The target was Activator of Hsp90 ATPase homologue 1/2-like C-terminal domain-containing protein.

Target sequence: MTQPVLIRAAKPETFTVERDYDHPVSLVFWAFTDLEAKQMWYGGKPKWEVTHHTLDLTVGGWEKWRGRPHGDAPWMTNDGFYLDILPDERIIHQYTMTMDGKLFTVSQQVLEFASKGQGSHIRLTEQILFIDGVDHLEDRISGTQGMLDSLNAHLDTLPEKQK

Starting nanobody, numbered sequentially rather than by an antibody scheme: EVQLVESGGGLVQPGGSLRLSCAASGFTFDDYDMSWVRQAPGKGLEWIGRINFWGLASYNPSLESLVTISRDNSKNTLYLQMNSLRAEDTATYYCARNYNPFSDSIEDLDYWGQGTTVTVSS

Structure prediction before any mutation:
Amino acid sequence: MTQPVLIRAAKPETFTVERDYDHPVSLVFWAFTDLEAKQMWYGGKPKWEVTHHTLDLTVGGWEKWRGRPHGDAPWMTNDGFYLDILPDERIIHQYTMTMDGKLFTVSQQVLEFASKGQGSHIRLTEQILFIDGVDHLEDRISGTQGMLDSLNAHLDTLPEKQK
Amino acid sequence: EVQLVESGGGLVQPGGSLRLSCAASGFTFDDYDMSWVRQAPGKGLEWIGRINFWGLASYNPSLESLVTISRDNSKNTLYLQMNSLRAEDTATYYCARNYNPFSDSIEDLDYWGQGTTVTVSS
């Protein structure tokens, strides 16, 4: 029996990215979970065109996002739902991404937060399916690293606050 | 008025190295992936590689050992470093802008430079 040739493919991958922040864990967790805070740094903001971003921070609640990096790019969505929320400790969610309405990512992500001295540490782990060769592991890791660096830059701009 | 202007082409001996530059204007360079493509005389277009706006480059596997793509967003400039050049590397080299993030497809390149010619000859 000959092996079939798959016309469309899903490519499974796993990756982990870690970062240290000079900010307390409660501030970092807030930046991921407060919609107005997240809108300041997430999804390529402030430079990306974002037309929709809502967030219901409950188990079974949805975060929905729609945007693009520039006026010539196709529209993308990133829609996910929360599986687990432990304040200041862990967020688990599953999400999909589309490009012009075509699915290209199916993923589950674990964010882990910990105090580290006066600052904090984040570990982001994803199990991801790349659908039909649109995106690639190395580009996704690079984009995730850039996103987490944008968070750090944003937190550095905030006035000192009692949290 | 997107403009892409390549420079740095010329005659080089086999085994030599060459660095091409692409000066970009008329758009927000930092927001776009950029690509290099070449065309040998009488041949079709050959994709060399793409660099995303974070600075990670991806390459045509057949060229990966010969080339390095980099960018300097502060200068709106894209670079192609070529090493250990051979006669088959004689081509016109084009800088192009990707409108579609992540794409390695030549069909997703919306603006192209005029090209710079590299001749590898002994």
């Amino acid at each position: 029996m000959t092996q079939p040739v798959l016309i469309r493919a899903a490519k499974p991958e796993t990756f982990t990215v870690e970062r240290d922040y000079d900010h307390p864990v409660s501030l970092v967790f807030w930046a991921f979970t407060d919609l107005e805070a997240k809108q300041m740094w997430y999804g390529g903001k402030p430079k990306w065109e974002v037309t929709h971003h809502t967030l219901d921070l409950t188990v079974g609640g949805w975060e929905k996002w729609r945007g693009r990096p520039h006026g010539d790019a196709p529209w993308m969505t990133n829609d996910g739902f929360y599986l687990d929320i432990l304040p200041d400790e862990r967020i688990i969610h599953q999400y999909t991404m589309t490009m012009d309405g075509k699915l290209f990512t199916v993923s589950q992500q674990v964010l882990e937060f910990a105090s580290k001295g006066q600052g904090s540490h984040i570990r982001l782990t994803e199990q991801i399916l790349f659908i039909d060769g649109v995106d690639h592991l190395e580009d996704r890791i690079s984009g995730t690293q850039g996103m987490l660096d944008s968070l750090n830059a944003h937190l550095d701009t905030l006035p000192e606050k009692q949290k | 008025e997107v403009q892409l202007v390549e420079s740095g082409g010329g005659l080089v001996q086999p085994g030599g190295s060459l660095r091409l530059s692409c000066a970009a204007s008329g758009f927000t360079f930092d927001d776009y992936d950029m690509s290099w493509v070449r065309q040998a005389p009488g041949k079709g277009l050959e994709w060399i590689g793409r660099i995303n706006f974070w600075g990670l480059a991806s390459y045509n596997p057949s060229l990966e050992s010969l080339v390095t793509i980099s960018r300097d967003n502060s200068k709106n400039t894209l670079y192609l470093q070529m090493n250990s050049l051979r006669a088959e590397d004689t081509a016109t080299y084009y800088c192009a802008r990707n409108y579609n993030p992540f794409s390695d497809s030549i069909e997703d390149l919306d603006y192209w430079g005029q090209g710079t010619t590299v001749t590898v000859s002994s």

Structures and outcomes alike were computed, not measured, with each edit's effect inferred from a model's assessment of the interface.

The first candidate, S58A, was a large predicted regression from the starting design. Ser58, in the binder's CDR2, had only grazed the target's Asp139, and with alanine there the complex could not be modelled reliably. So slight a contact did not explain the loss, although the hydroxyl may have helped to shape the loop.

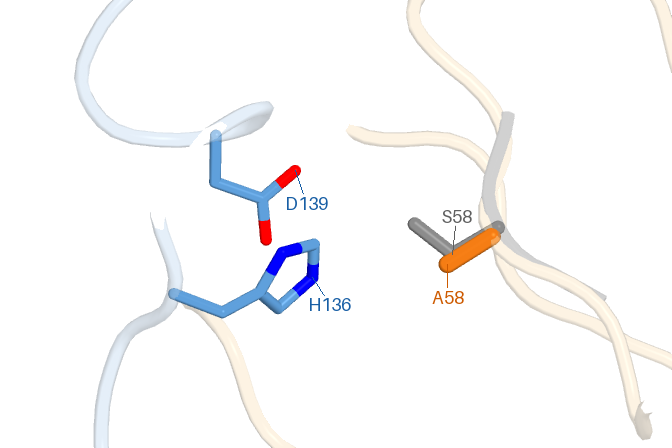
S58A is shown with the old side chain in gray, the new one in orange, and target residues His136 and Asp139 in blue. These views use one predicted model apiece and draw its polar contacts as dashes; only those that persist from model to model count as bonds in the text.

Put simply, F53Y was predicted to make the binder stick far less tightly. Phe53 in CDR2 had rested against the target's Trp48, whereas the tyrosine candidate had no dependable placement on the target. Tyrosine adds only a hydroxyl, which suggested that this spot had little tolerance for extra polarity or length at the ring's tip.

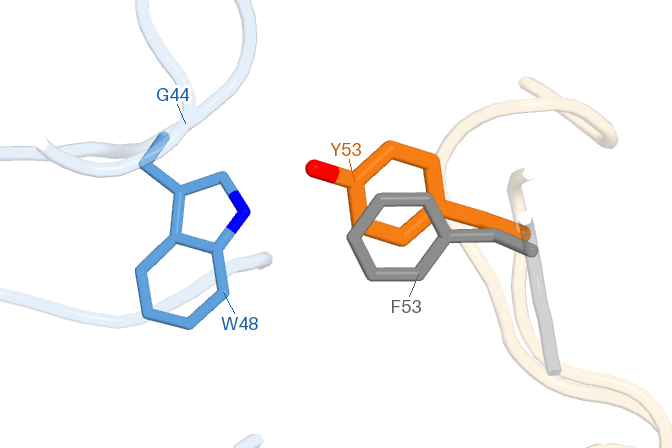
F53Y is shown with target residues Gly44 and Trp48.

Next, R97Y was examined, and modelled binding was greatly diminished. Arg97 in CDR3 had formed a salt bridge with the target's Asp72. No trustworthy arrangement emerged for the tyrosine candidate, but a neutral ring cannot supply a positive charge, so loss of that pairing was the likely cause.

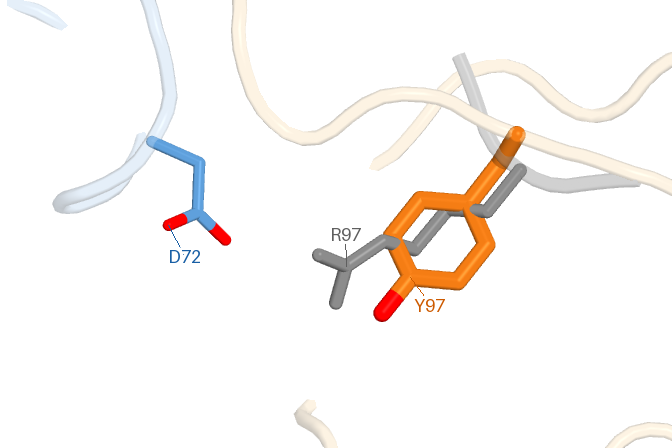
R97Y is laid onto the earlier design's pose, beside target residue Asp72.

According to the predictions, Y32G appeared to compromise binding severely. Tyr32 in CDR1 had lain against the target's His70 and hydrogen-bonded to both His70 and Asp72. With glycine, the binder's position became uncertain. Removing the side chain probably cost all of these interactions, and may also have loosened the loop.

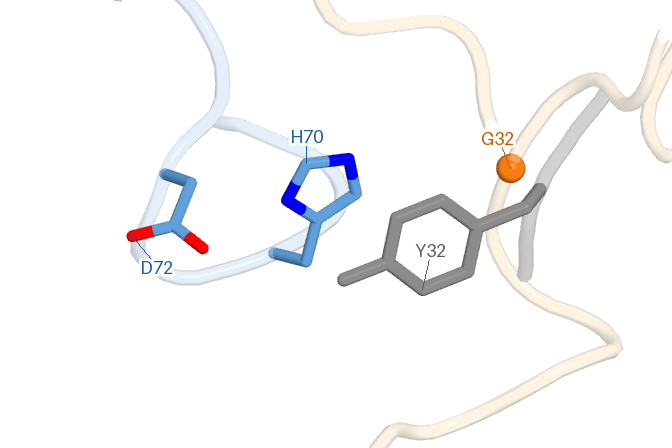
Y32G is shown with target residues His70 and Asp72.

For the N98P candidate, expected affinity fell sharply. Asn98 in CDR3 had merely brushed the target's His70, too little to explain why the proline version found no convincing fit. Proline restricts the backbone and removes its amide hydrogen, so it may have distorted the loop beside the binder's Arg97.

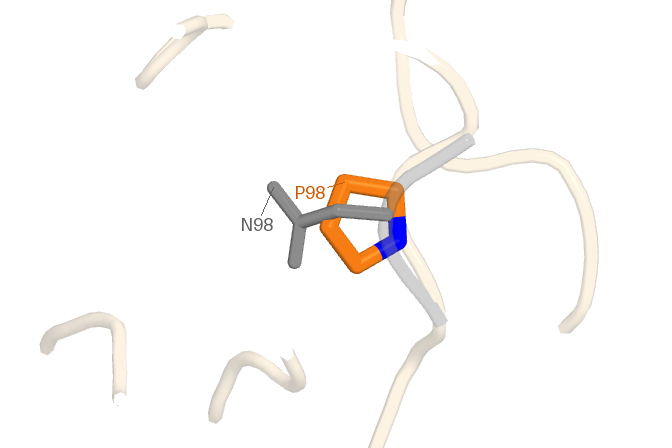
N98P is laid onto the earlier design's pose, with no target residue near enough to be drawn.

R50K was a large computed step back from the best design so far. Arg50 in CDR2 had made a salt bridge with Asp139 on a target helix, and the lysine candidate could not be placed reliably. Since lysine kept the charge, the site seemed to need arginine's longer reach or its broad hydrogen-bonding group. None of the edits to this point was kept.

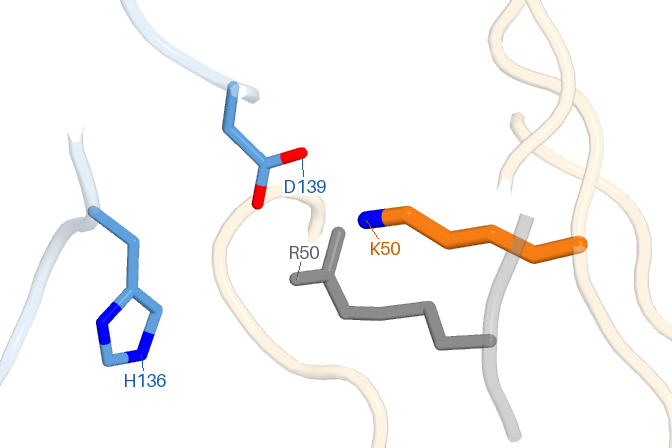
R50K is shown with target residues His136 and Asp139.

In plain terms, D31V made the modelled binder stick more tightly. Asp31 in CDR1 had touched the target's His70. Valine retained that contact and added one with the target's Lys47, against which the binder's Asp30 now also settled. A small nonpolar side chain plausibly suited the histidine ring and the hydrocarbon stem of the lysine. D31V was carried forward.

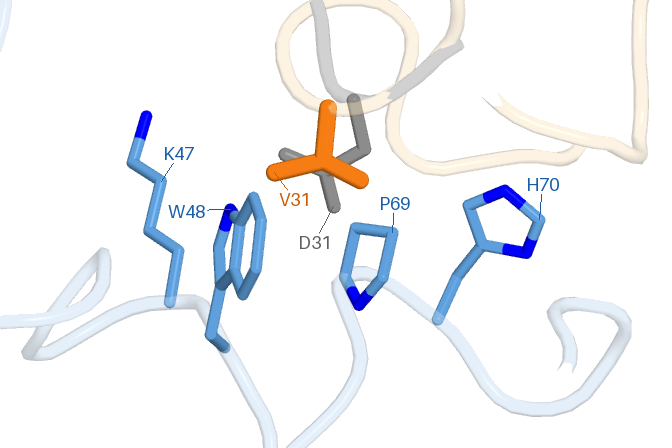
D31V is shown with target residues Lys47, Trp48, Pro69 and His70.

When D30S was examined on this background, predicted binding was greatly reduced. Asp30 in CDR1 had leaned on the target's Lys47 and formed a salt bridge with it, while the serine candidate gave no reliable complex. Short, neutral serine presumably could not replace that attraction, so Asp30 stayed. Two adjacent aspartates had thus behaved very differently when replaced.

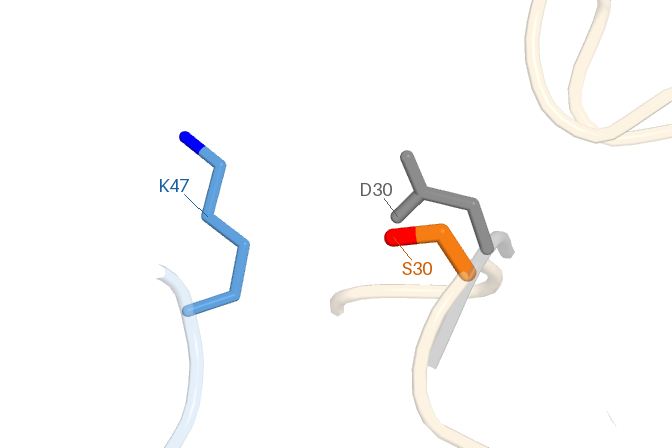
D30S is shown with target residue Lys47.

In the calculations, F102Y appeared to weaken binding. Phe102 in CDR3 had nestled among the target's Met76, Met99, Phe104, Val134 and Asp135. Tyrosine lost Met76 and Val134, and the binder's Tyr99 and Pro101 parted from the target's Asp72 and Ala73, respectively. A hydroxyl in this mostly hydrophobic pocket may have displaced the ring and its loop. Phenylalanine was retained.

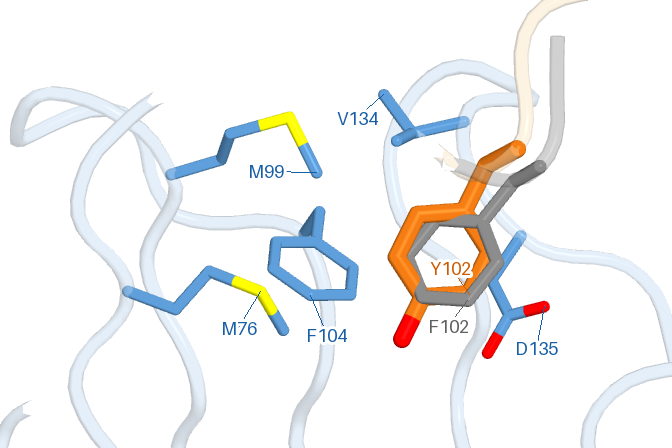
F102Y is shown with target residues Met76, Met99, Phe104, Val134 and Asp135.

For the D110K candidate, predicted affinity fell relative to the best design so far. Asp110 in CDR3 had sat near the target's Asp72, also negative, so reversing the charge might have seemed helpful. Yet lysine found no lasting partner, and the binder's Asn100 and Pro101 lost contacts with the target's Pro69, Ala73 and Pro74. The aspartate, which stayed, perhaps supported the shape of CDR3.

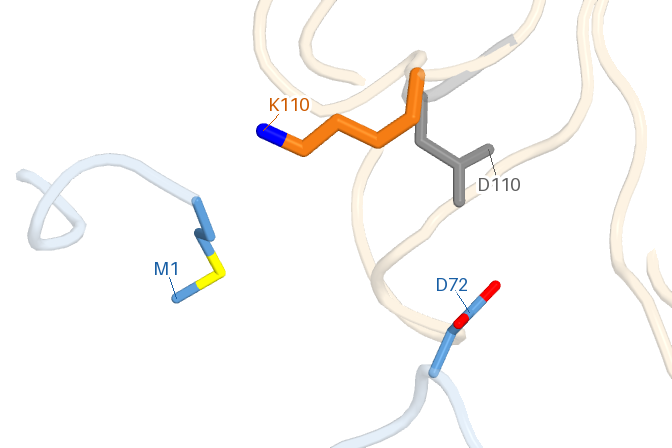
D110K is shown with target residues Met1 and Asp72.

N100I was a large predicted improvement on the best design so far. Both asparagine and isoleucine at this CDR3 position lay against the target's Pro74, but isoleucine probably matched that nonpolar ring better. Nearby, the binder's Pro101 reached the target's Met99, while Phe102 gained a backbone hydrogen bond to the target's His136 and lost touch with Met76. The gain came despite the binder's Asp33 approaching the like-charged Asp139 of the target. N100I was carried forward with D31V.

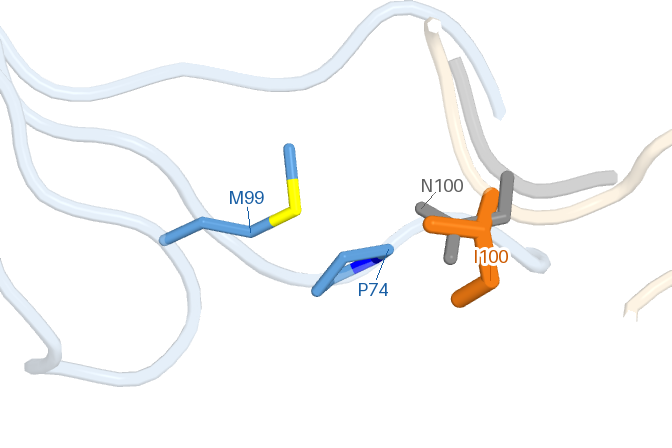
N100I is shown with target residues Pro74 and Met99.

Simply stated, N52S was expected to make the binder hold far less tightly. Asn52 in CDR2 had hydrogen-bonded to the target's Asp139 and Ser142, whereas serine scarcely reached Asp139. The binder's Phe102 also lost its backbone bond to the target's His136, though it regained Met76. Serine seemed too short to bridge the two helix residues and was not kept.

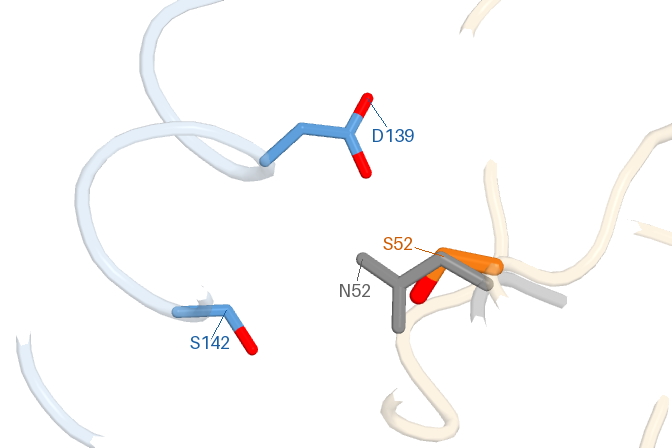
N52S is shown with target residues Asp139 and Ser142.

W54Y was examined next, and computed binding was essentially unaffected. Trp54 in CDR2 had covered the target's Ser142, Gly143 and Gly146, and tyrosine still covered both glycines. Glycines leave a flat patch on a helix, which either ring could apparently occupy. With no clear gain, tryptophan remained.

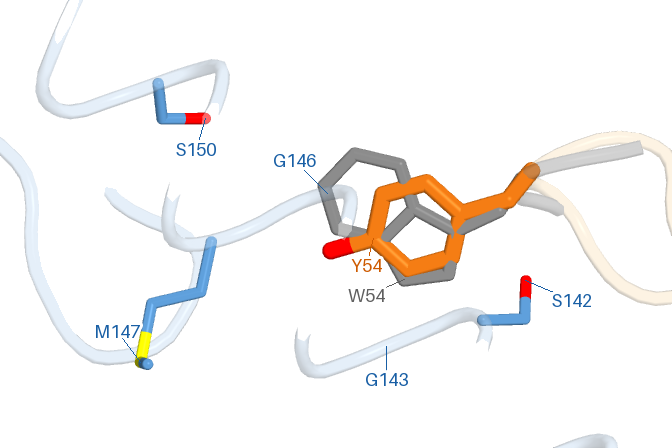
W54Y is shown with target residues Ser142, Gly143, Gly146, Met147 and Ser150.

By the model's account, F53M appeared to boost binding. Methionine preserved this CDR2 position's contact with the target's Trp48 and also reached Pro69, although the binder's Trp54 slipped off the target's Gly146. Together with F53Y, this suggested that a flexible nonpolar chain fitted better than a rigid ring, especially one with a polar tip. F53M joined the retained edits.

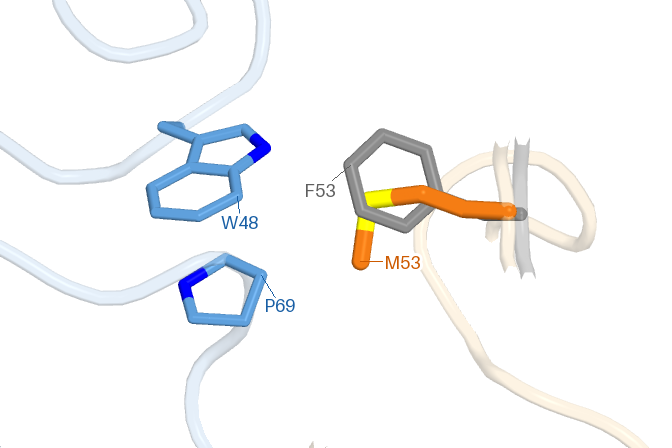
F53M is shown with target residues Trp48 and Pro69.

For the Y99W candidate, expected affinity stayed about level. The binder's Tyr99, in CDR3, had rested against the target's Asp72, and tryptophan did the same. The larger ring found no additional partner, which probably explained the lack of change, and tyrosine was left in place.

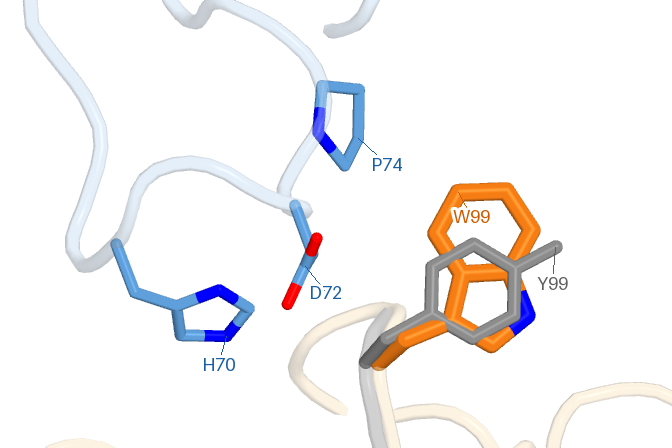
Y99W is shown with target residues His70, Asp72 and Pro74.

Y32T was a predicted regression from the best design so far. Threonine still touched the target's His70 but lacked tyrosine's hydrogen bonds to His70 and Asp72. Its CDR1 neighbour Val31 shifted from the target's His70 to Trp48. New packing by the binder's Trp54 and Arg97 apparently could not make up for the missing bonds, and the edit was dropped.

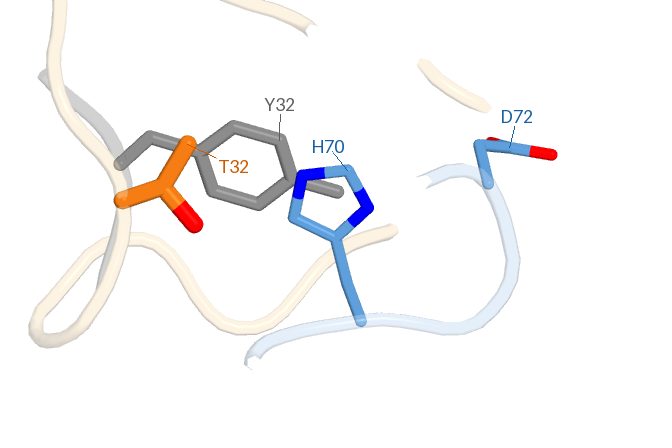
Y32T is shown with target residues His70 and Asp72.

Put plainly, Y32L made the binder stick less tightly in the model. Leucine lay against the target's Pro69 instead of His70 and made neither hydrogen bond. The binder's Val31, Trp54 and Tyr99 gained contacts, but Val31 lost the target's His70 and Met53 lost Trp48. Glycine, threonine and leucine together implied that this CDR1 position needed tyrosine's combination of ring and far-reaching hydroxyl, and Tyr32 stayed.

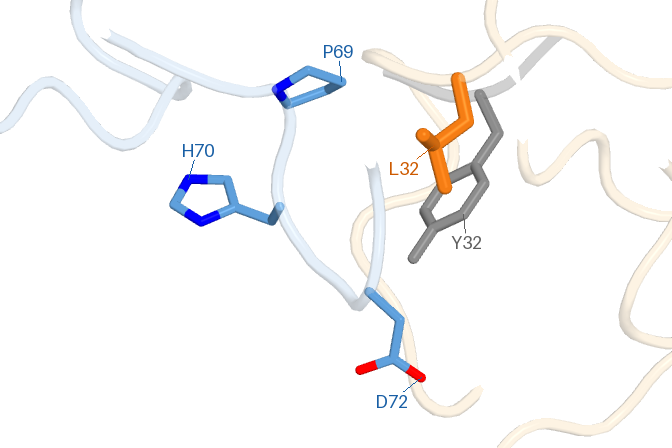
Y32L is shown with target residues Pro69, His70 and Asp72.

The best design overall was D31V/F53M/N100I, predicted to bind far better than the starting nanobody.

Final sequence: EVQLVESGGGLVQPGGSLRLSCAASGFTFDVYDMSWVRQAPGKGLEWIGRINMWGLASYNPSLESLVTISRDNSKNTLYLQMNSLRAEDTATYYCARNYIPFSDSIEDLDYWGQGTTVTVSS

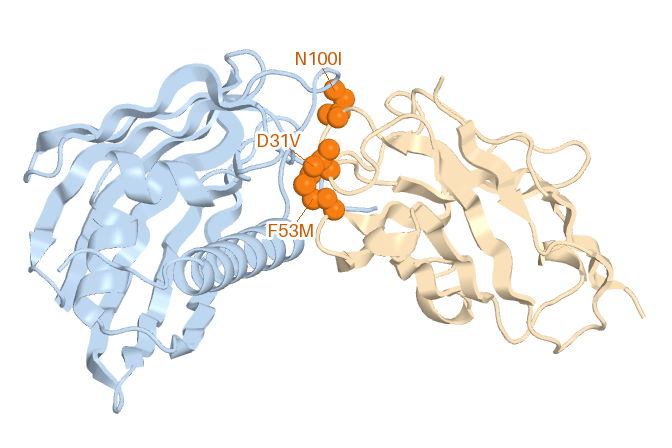
The final complex is shown with the target in pale blue, the binder in pale orange, and the side chains of D31V/F53M/N100I as orange spheres.

Taken together, the predictions favored a binder with closely matched polar anchors. These were Asp30 for the target's Lys47, Tyr32 for His70 and Asp72, Arg97 for Asp72, Arg50 for Asp139, and Asn52 for Asp139 and Ser142. Around them, the predictions favored nonpolar binder side chains: a small valine at 31 against the target's Lys47, Pro69 and His70, a flexible methionine at 53 against Trp48 and Pro69, isoleucine at 100 against Pro74, and phenylalanine at 102 in the pocket around Met76, Met99 and Phe104. Binder positions 54 and 99 accepted either tyrosine or tryptophan.

The predictions disfavored shortening or neutralizing the polar anchors, even by an exchange as mild as arginine to lysine, and adding a hydroxyl to the rings at binder positions 53 and 102. They also argued against S58A, N98P and D110K, where residues with little direct grip on the target may have held the binding loops in shape.